# Shaping a minibinder against a DUF4259 domain-containing protein

A tryptophan in a loop near the N terminus is the most distinctive residue of this site on a DUF4259 domain-containing protein from Streptosporangiaceae. Nearby runs a helix that mixes leucines with acidic side chains. The binder is a helical miniprotein of 78 residues, and each variant is made from, and compared with, the best design so far. All effects on binding are estimated from modeled structures, and none has been tested by experiment.

Target sequence: MGAWGAGPLDNDAAGDLLLELEQARVEDLPDLLRSKFGCVIGVQGELDSWETEQALAAAALVAYCLAAQRGHPLELDEDLEPIRLEVTEELRHQAEQTIRRALMPENNEWYDLWTQSNKIDEAEAELKPYLRILSSA

Starting binder: QSSAEALFERNPRRQEYREMWLQVLDVLDEAANGASVEESLRKLRAIQAEYGENHASGMAAAFKELGRVVRARDAAAQ

The two are predicted to dock like this:
Amino acid sequence: MGAWGAGPLDNDAAGDLLLELEQARVEDLPDLLRSKFGCVIGVQGELDSWETEQALAAAALVAYCLAAQRGHPLELDEDLEPIRLEVTEELRHQAEQTIRRALMPENNEWYDLWTQSNKIDEAEAELKPYLRILSSA
Amino acid sequence: QSSAEALFERNPRRQEYREMWLQVLDVLDEAANGASVEESLRKLRAIQAEYGENHASGMAAAFKELGRVVRARDAAAQ
């Protein structure tokens, strides 16, 4: 299993996203994150599990940065604190829609795999705090 | 800035993934430069055995990427 917890950052796909972010120029970070959301938002076929996990990790990072930007930083483990990202309304909206789509079971390999492992309720619960941040004013 | 690098240093599972993937990248580079598919698969299986179940999905991604590299190499040879 390439995951050590049910949270959106507790897996290899999230680790791979962080490697990509490490190599990217700061000015390219929003576009990189948007490209991950594009693998989920508006996809007409089945969502790919790896791409969906990367997109969910990206959404969690946007939520974390947004909370800090609003003066209400999340008490997260220290692994997330170093990321510097300005969250625009467009980025917030795409992150929110990514989570909402991933939680819809239709045409969704990510959802299917978590369901088969009997851990989908945990995965949903781990996403709720990020979704709350992304959907509030 | 190494903000993302600090994240790897503070989480042993992420640091393991980074170390594993660097080895995967070496295998992919050799395949792109003409190493046989058989030898490349053998090396990926050895990496998979070293890192075990904790990184199974990362290794699945590695095998998928090998396929892409070999197909691109073979297409360029035509």

## S3I/A4D/W21I

Combining S3I and A4D in the binder's first helix with W21I in its second leaves predicted affinity about the same. Neither this variant nor the starting design can be placed reliably on the target, so contacts offer no explanation. The starting design is kept.

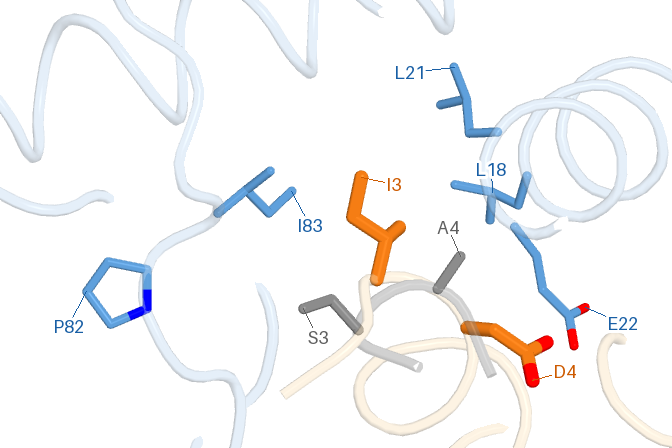
A4D and S3I are shown with target Leu18, Leu21, Glu22, Pro82 and Ile83, with old side chains in gray, new ones in orange and target residues in blue. Only one of the repeated predictions is pictured each time, with dashes for its possible hydrogen bonds; the description keeps to bonds found in a majority of the models.

## A6I/H55Y/K64L

With A6I in helix 1, H55Y in a loop and K64L in helix 4, predicted affinity falls. The binding arrangement remains uncertain, and the loss cannot be assigned to any one mutation.

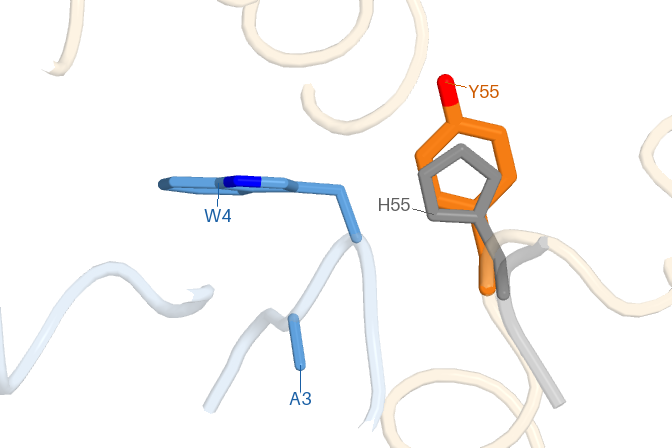
H55Y is shown on superimposed binders with target Ala3 and Trp4.

## E53F

The loop mutation E53F has an essentially neutral predicted effect. The phenylalanine that replaces the glutamate finds no consistent partner on the target, and it is not retained.

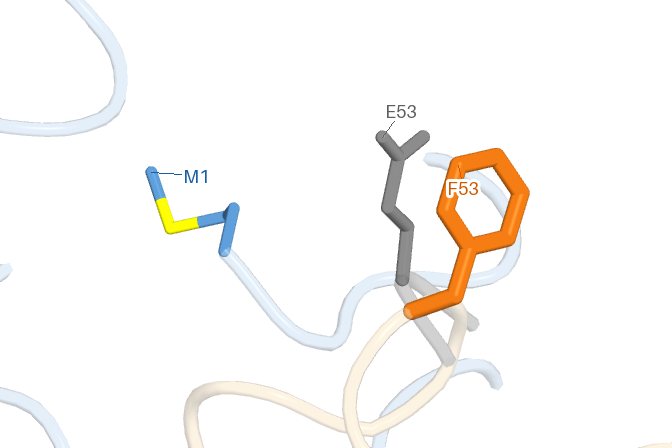
E53F appears with target Met1.

## S3I

With S3I alone, predicted affinity rises sharply, and this becomes the best design so far. The binder now takes a well-defined position in the model, with its Ile3 against target Tyr64 and Ile83. A branched hydrocarbon probably suits these hydrophobic neighbors better than a small, polar serine. The first variant carried the same mutation without benefit, which suggests that A4D, W21I or both cancelled the gain.

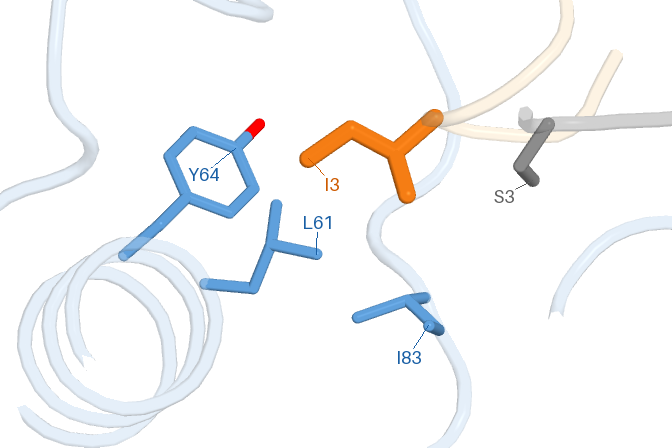
S3I is shown on superimposed binders with target Leu61, Tyr64 and Ile83.

## R13Y

Predicted affinity hardly changes with R13Y in helix 2. Arginine and tyrosine both rest against target Trp4, so an aromatic ring seems to add little here. The binder keeps Arg13.

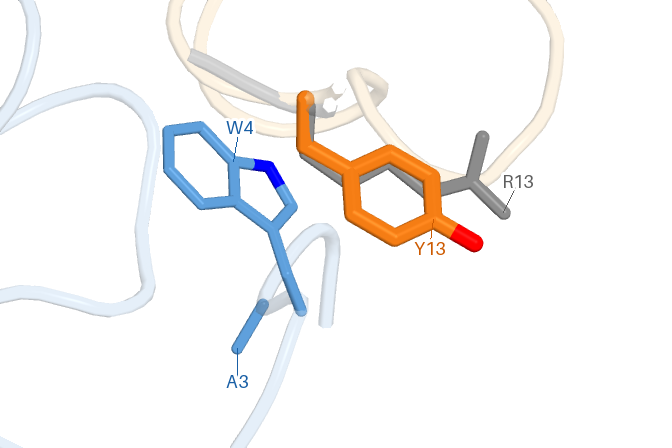
R13Y is drawn with target Ala3 and Trp4.

## R18A

R18A, also in helix 2, is predicted to destabilize the complex greatly. Binder Arg18 lies against target Leu19 and forms a salt bridge with target Glu22, whereas the alanine variant has no dependable placement. Arginine plausibly fits because its long stem meets the leucine while its charged tip reaches the acid. Arg18 stays.

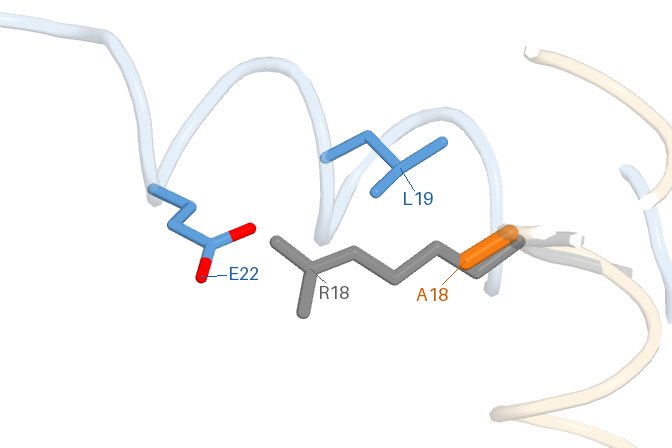
R18A is shown on superimposed binders with target Leu19 and Glu22.

## A4G/L7P/R10F

Predicted affinity is lower for A4G/L7P/R10F, all in helix 1. Previously, binder Ala4 grazes target Leu18 and Glu22, binder Leu7 meets target Leu18, and binder Arg10 hydrogen-bonds to the target backbone at Glu75. None of the replacements holds a steady contact.

The binder shifts, and its Ile3 leaves target Tyr64 and Ile83, although its Lys64 gains a salt bridge with target Asp48. Glycine and proline both tend to weaken helices, which may contribute to the loss.

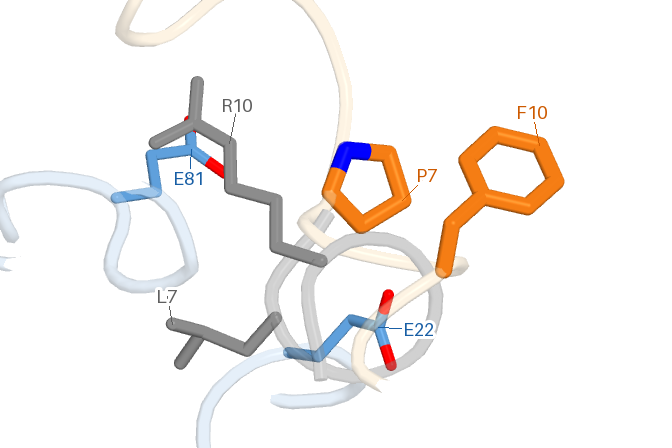
R10F and L7P are shown on superimposed binders with target Glu22 and Glu81.

## A6L

A6L in helix 1 leaves predicted affinity roughly level and is not adopted. Leucine keeps alanine's contact with target Leu80 and also reaches target Asp77. Binder Arg10 meanwhile trades its hydrogen bond to the target backbone for contact with that aspartate. Touching more of the target does not necessarily improve a design.

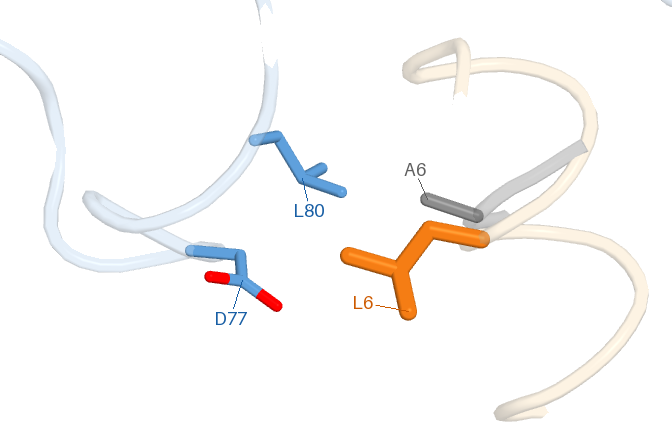
A6L appears with target Asp77 and Leu80.

## A4I/L7G/Y17H

The predicted effect of A4I/L7G/Y17H is strongly negative, and the binder's position becomes uncertain. Glycine removes the helix 1 side chain that meets target Leu18, while isoleucine adds bulk near target Leu18 and Glu22. In helix 2, histidine replaces a tyrosine that spans target Asp12, Gly15, Asp16 and Leu19 and hydrogen-bonds to Asp16. Any of these changes could be responsible.

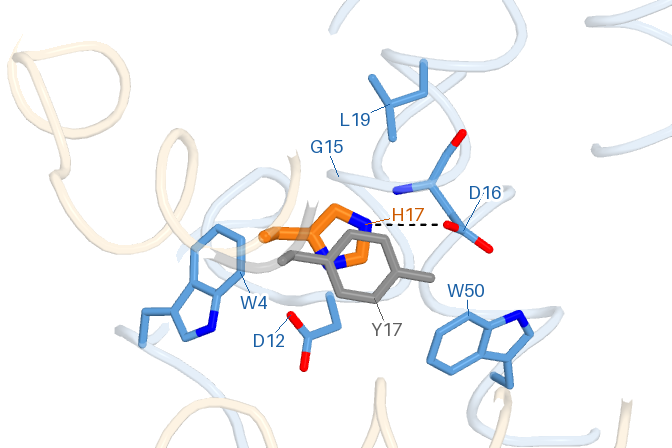
Y17H is drawn with target Trp4, Asp12, Gly15, Asp16, Leu19 and Trp50.

## S57N

With S57N in helix 4, predicted affinity is about unchanged. Serine only brushes target Asp12 and Trp50, while asparagine hydrogen-bonds to the backbone of target Met1. Binder Arg10 loses its bond to target Glu75, perhaps offsetting the new one. Serine is retained.

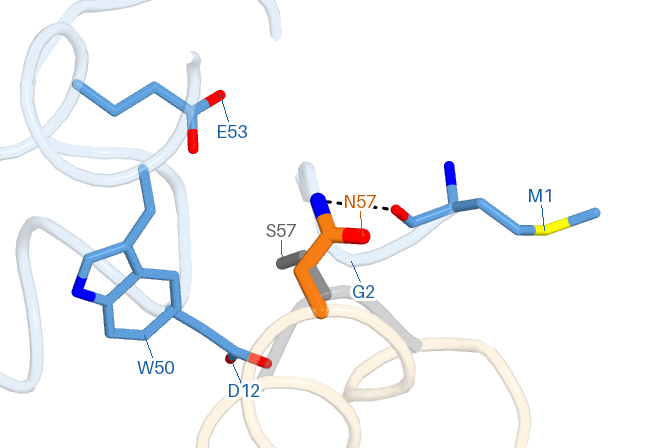
S57N is shown with target Met1, Gly2, Asp12, Trp50 and Glu53.

## R14L

Predicted affinity increases with R14L in helix 2, which joins S3I in the best design so far. The arginine contacts target Trp4 and Leu9, hydrogen-bonds to the Leu9 backbone and forms a salt bridge with target Asp10. Leucine gives up those polar interactions and sits against target Trp4 and Leu18. Among other adjustments, binder Leu7 now reaches target Leu9.

A likely reading is that this largely nonpolar patch favors a compact hydrocarbon. Burying a charge means stripping away water, a cost that even a salt bridge may not repay.

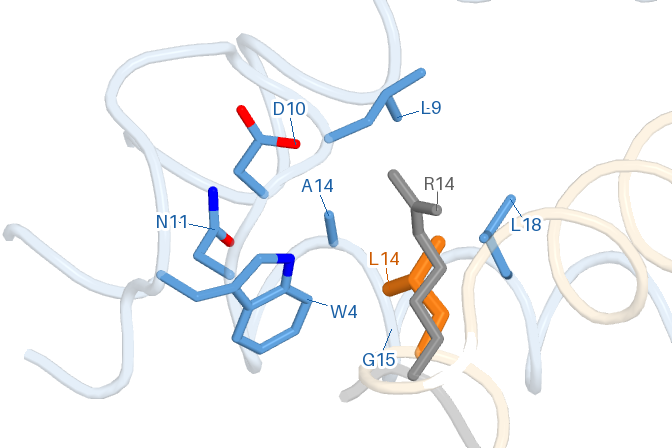
R14L appears with target residues including Trp4, Leu9, Asp10 and Leu18.

## G58M

Predicted affinity falls steeply with G58M in helix 4. The glycine backbone hydrogen-bonds to target Asp12, whereas methionine presses against target Asp12 and Trp50 without that bond. Binder His55 also loses contact with target Trp4 and Asp12, and binder Tyr17 with target Leu19. The added bulk seems to prevent a close approach that glycine allows.

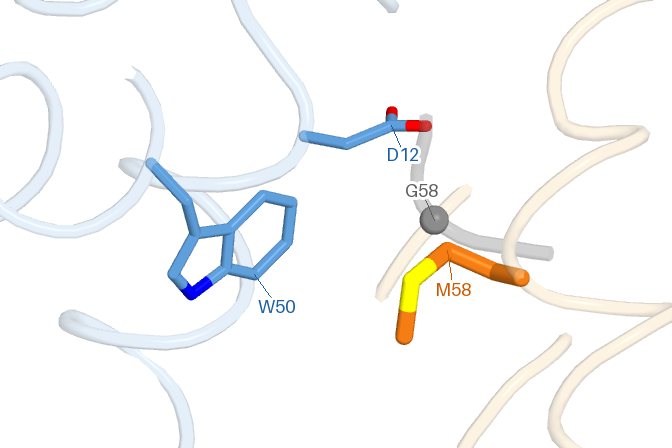
G58M is drawn with target Asp12 and Trp50.

## R13L

R13L makes no appreciable difference to predicted affinity and is set aside. Leucine touches target Trp4 just as arginine and tyrosine do, again suggesting a tolerant position in helix 2.

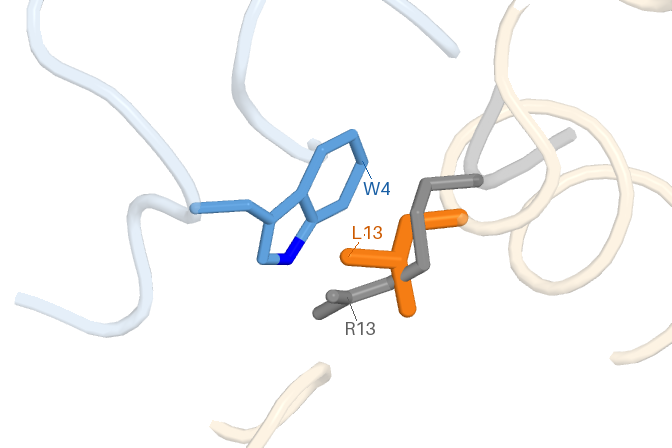
R13L is shown with target Trp4.

## H55F

The loop mutation H55F makes predicted affinity much lower. Both rings contact target Trp4 and Asp12, but only histidine can hydrogen-bond to the aspartate. Binder Tyr17 also loses its bond to target Asp16. Although the backbone of binder Ser57 gains a bond to target Asp12, that acid appears to prefer a polar partner at position 55.

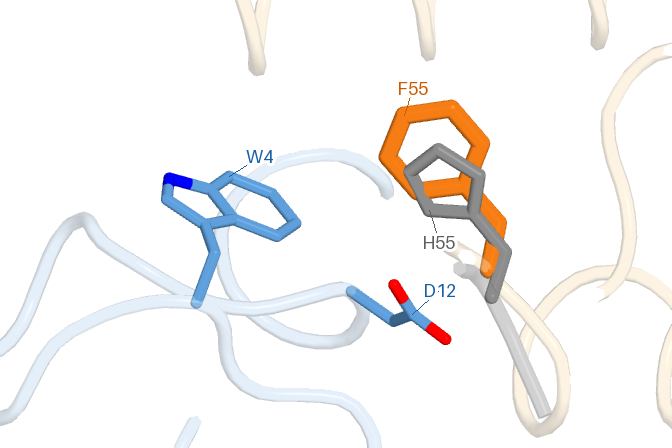
H55F appears with target Trp4 and Asp12.

## S2D/L14I/H55F

Together, S2D/L14I/H55F are predicted to destabilize the complex severely, leaving no reliable binding arrangement. S2D puts an acid in the binder's N-terminal loop near target Glu81, and L14I reshapes the side chain facing target Trp4 and Leu18. Since H55F is already very costly alone, this variant says little about the other two.

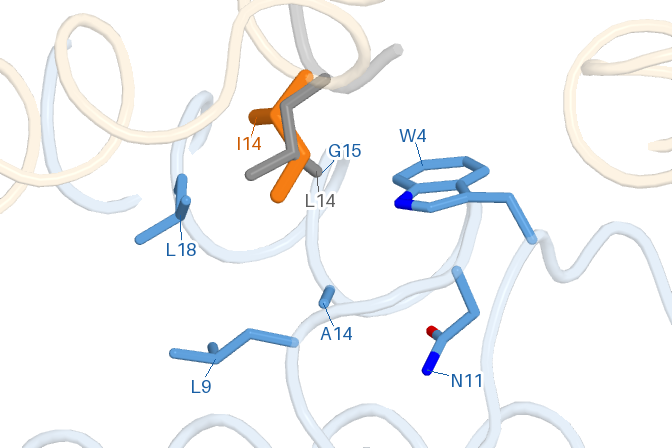
L14I is drawn with target residues including Trp4, Leu9 and Leu18.

## R10F/R13I/L14Y

Predicted affinity decreases sharply with R10F/R13I/L14Y. Binder Phe10 loses the arginine's hydrogen bond to the target backbone, by now at Leu76, while binder Ile13 still touches target Trp4. Binder Tyr14 meets target Trp4, Gly15 and Leu18 and bonds to the Leu9 backbone, but binder Leu7 loses target Leu9 and Leu76. The large ring may crowd its neighbors, though its effect is not isolated.

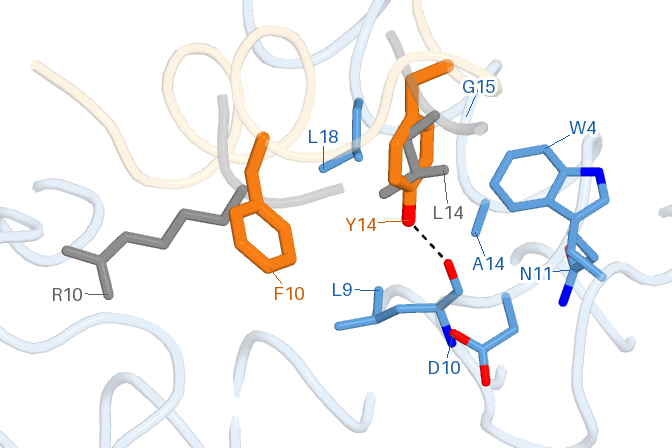
L14Y and R10F are shown with target residues including Trp4, Leu9, Gly15 and Leu18.

## Q1M/L7I/F8Y

For Q1M/L7I/F8Y, at the N terminus and in helix 1, the predicted effect is strongly negative. Methionine loses glutamine's faint contact with target Leu80 and Glu81. Binder Ile7 keeps target Leu9 and Leu18 but exchanges Leu76 for Leu61 and Tyr64, while binder Ile3 loses that tyrosine. Binder Tyr8 gains a hydrogen bond to target Glu22 but loses target Leu19. Even conservative mutations may upset a shared packing arrangement, though no single cause stands out.

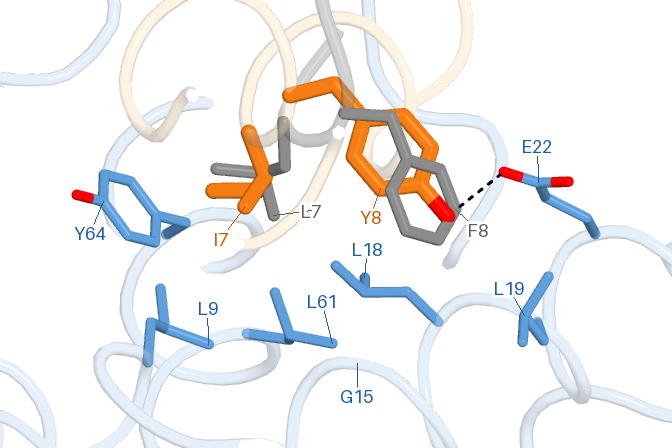
L7I and F8Y appear with target residues including Leu9, Leu18, Leu19, Glu22 and Tyr64.

## R18H

With R18H, predicted affinity falls. Histidine preserves the contact with target Leu19 but not the salt bridge with target Glu22, presumably because it is shorter and mostly uncharged. Taken with R18A, this suggests that both reach and positive charge matter. The best design so far remains S3I/R14L.

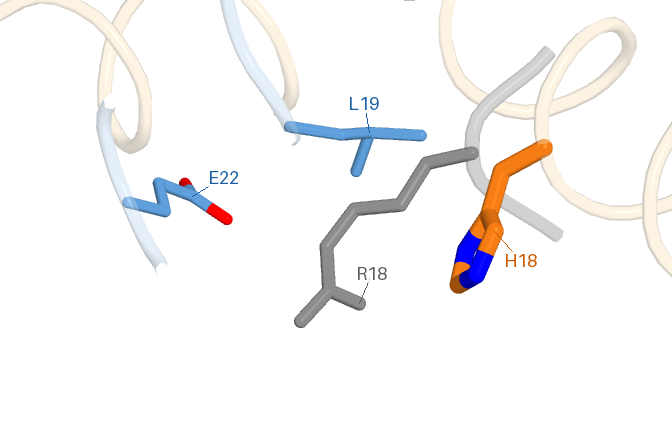
R18H is drawn with target Leu19 and Glu22.

## I3M/R10K/R13A

Predicted affinity is higher with I3M/R10K/R13A, and all three mutations are kept. Binder Ile3 at this stage contacts only target Tyr64, whereas the longer, flexible methionine also reaches Pro82 and Ile83. Binder Lys10 trades the arginine's bond to target Leu76 for contact with target Asp79 and Leu80, including a salt bridge to Asp79. Binder Ala13 still touches target Trp4. The broader packing and the charge pair are both plausible contributors, but their effects cannot be separated.

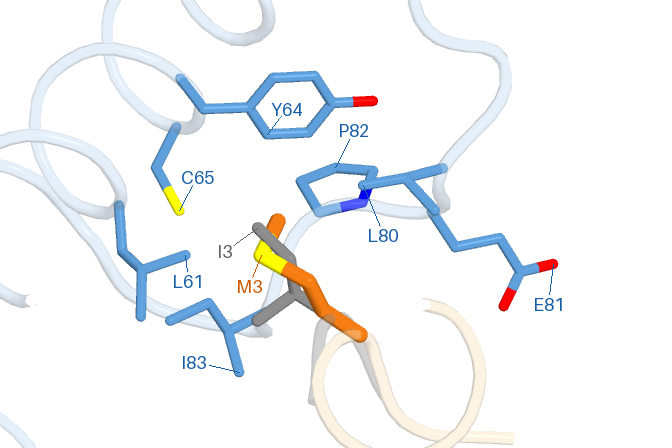
I3M is shown with target residues including Tyr64, Pro82 and Ile83.

## S3M/R10K/R13A/R14L in the whole complex

The best design overall differs from the start by S3M/R10K/R13A/R14L. Its predicted affinity is far higher, and its interface is modeled with confidence.

Final binder: QSMAEALFEKNPALQEYREMWLQVLDVLDEAANGASVEESLRKLRAIQAEYGENHASGMAAAFKELGRVVRARDAAAQ

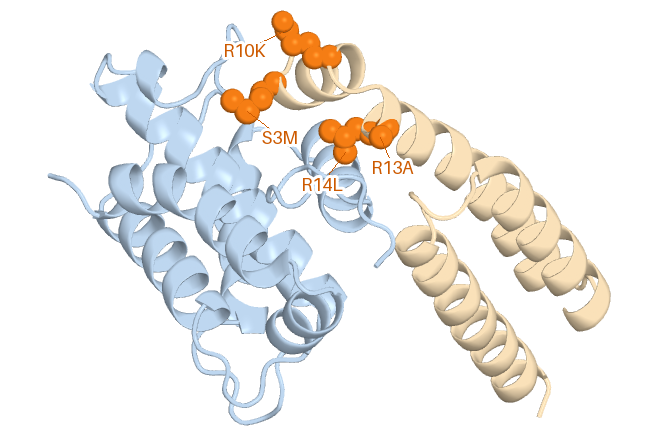
The final complex is shown with the target in pale blue, the binder in pale orange and the side chains that differ from the start as orange spheres.

## What this target wants from a binder

The predictions favor hydrophobic packing supported by well-placed polar groups. Binder position 3 suits isoleucine or methionine against target Tyr64 and Ile83, and position 14 suits leucine against target Trp4 and Leu18. Binder Leu7, Phe8 and Tyr17 cover the target helix from Asp12 to Glu22 and appear worth keeping, although they are changed only alongside other mutations.

Among the polar contacts, the predictions favor arginine at binder position 18 for target Glu22, and histidine at 55 and glycine at 58 for hydrogen bonds to target Asp12. Lysine at binder position 10 pairs with target Asp79, though its separate value is unknown, and position 13 accepts varied side chains.

The changes to avoid are bulk at binder position 58, a nonpolar ring at 55, a shorter, uncharged residue at 18 and, more tentatively, glycine or proline within helix 1.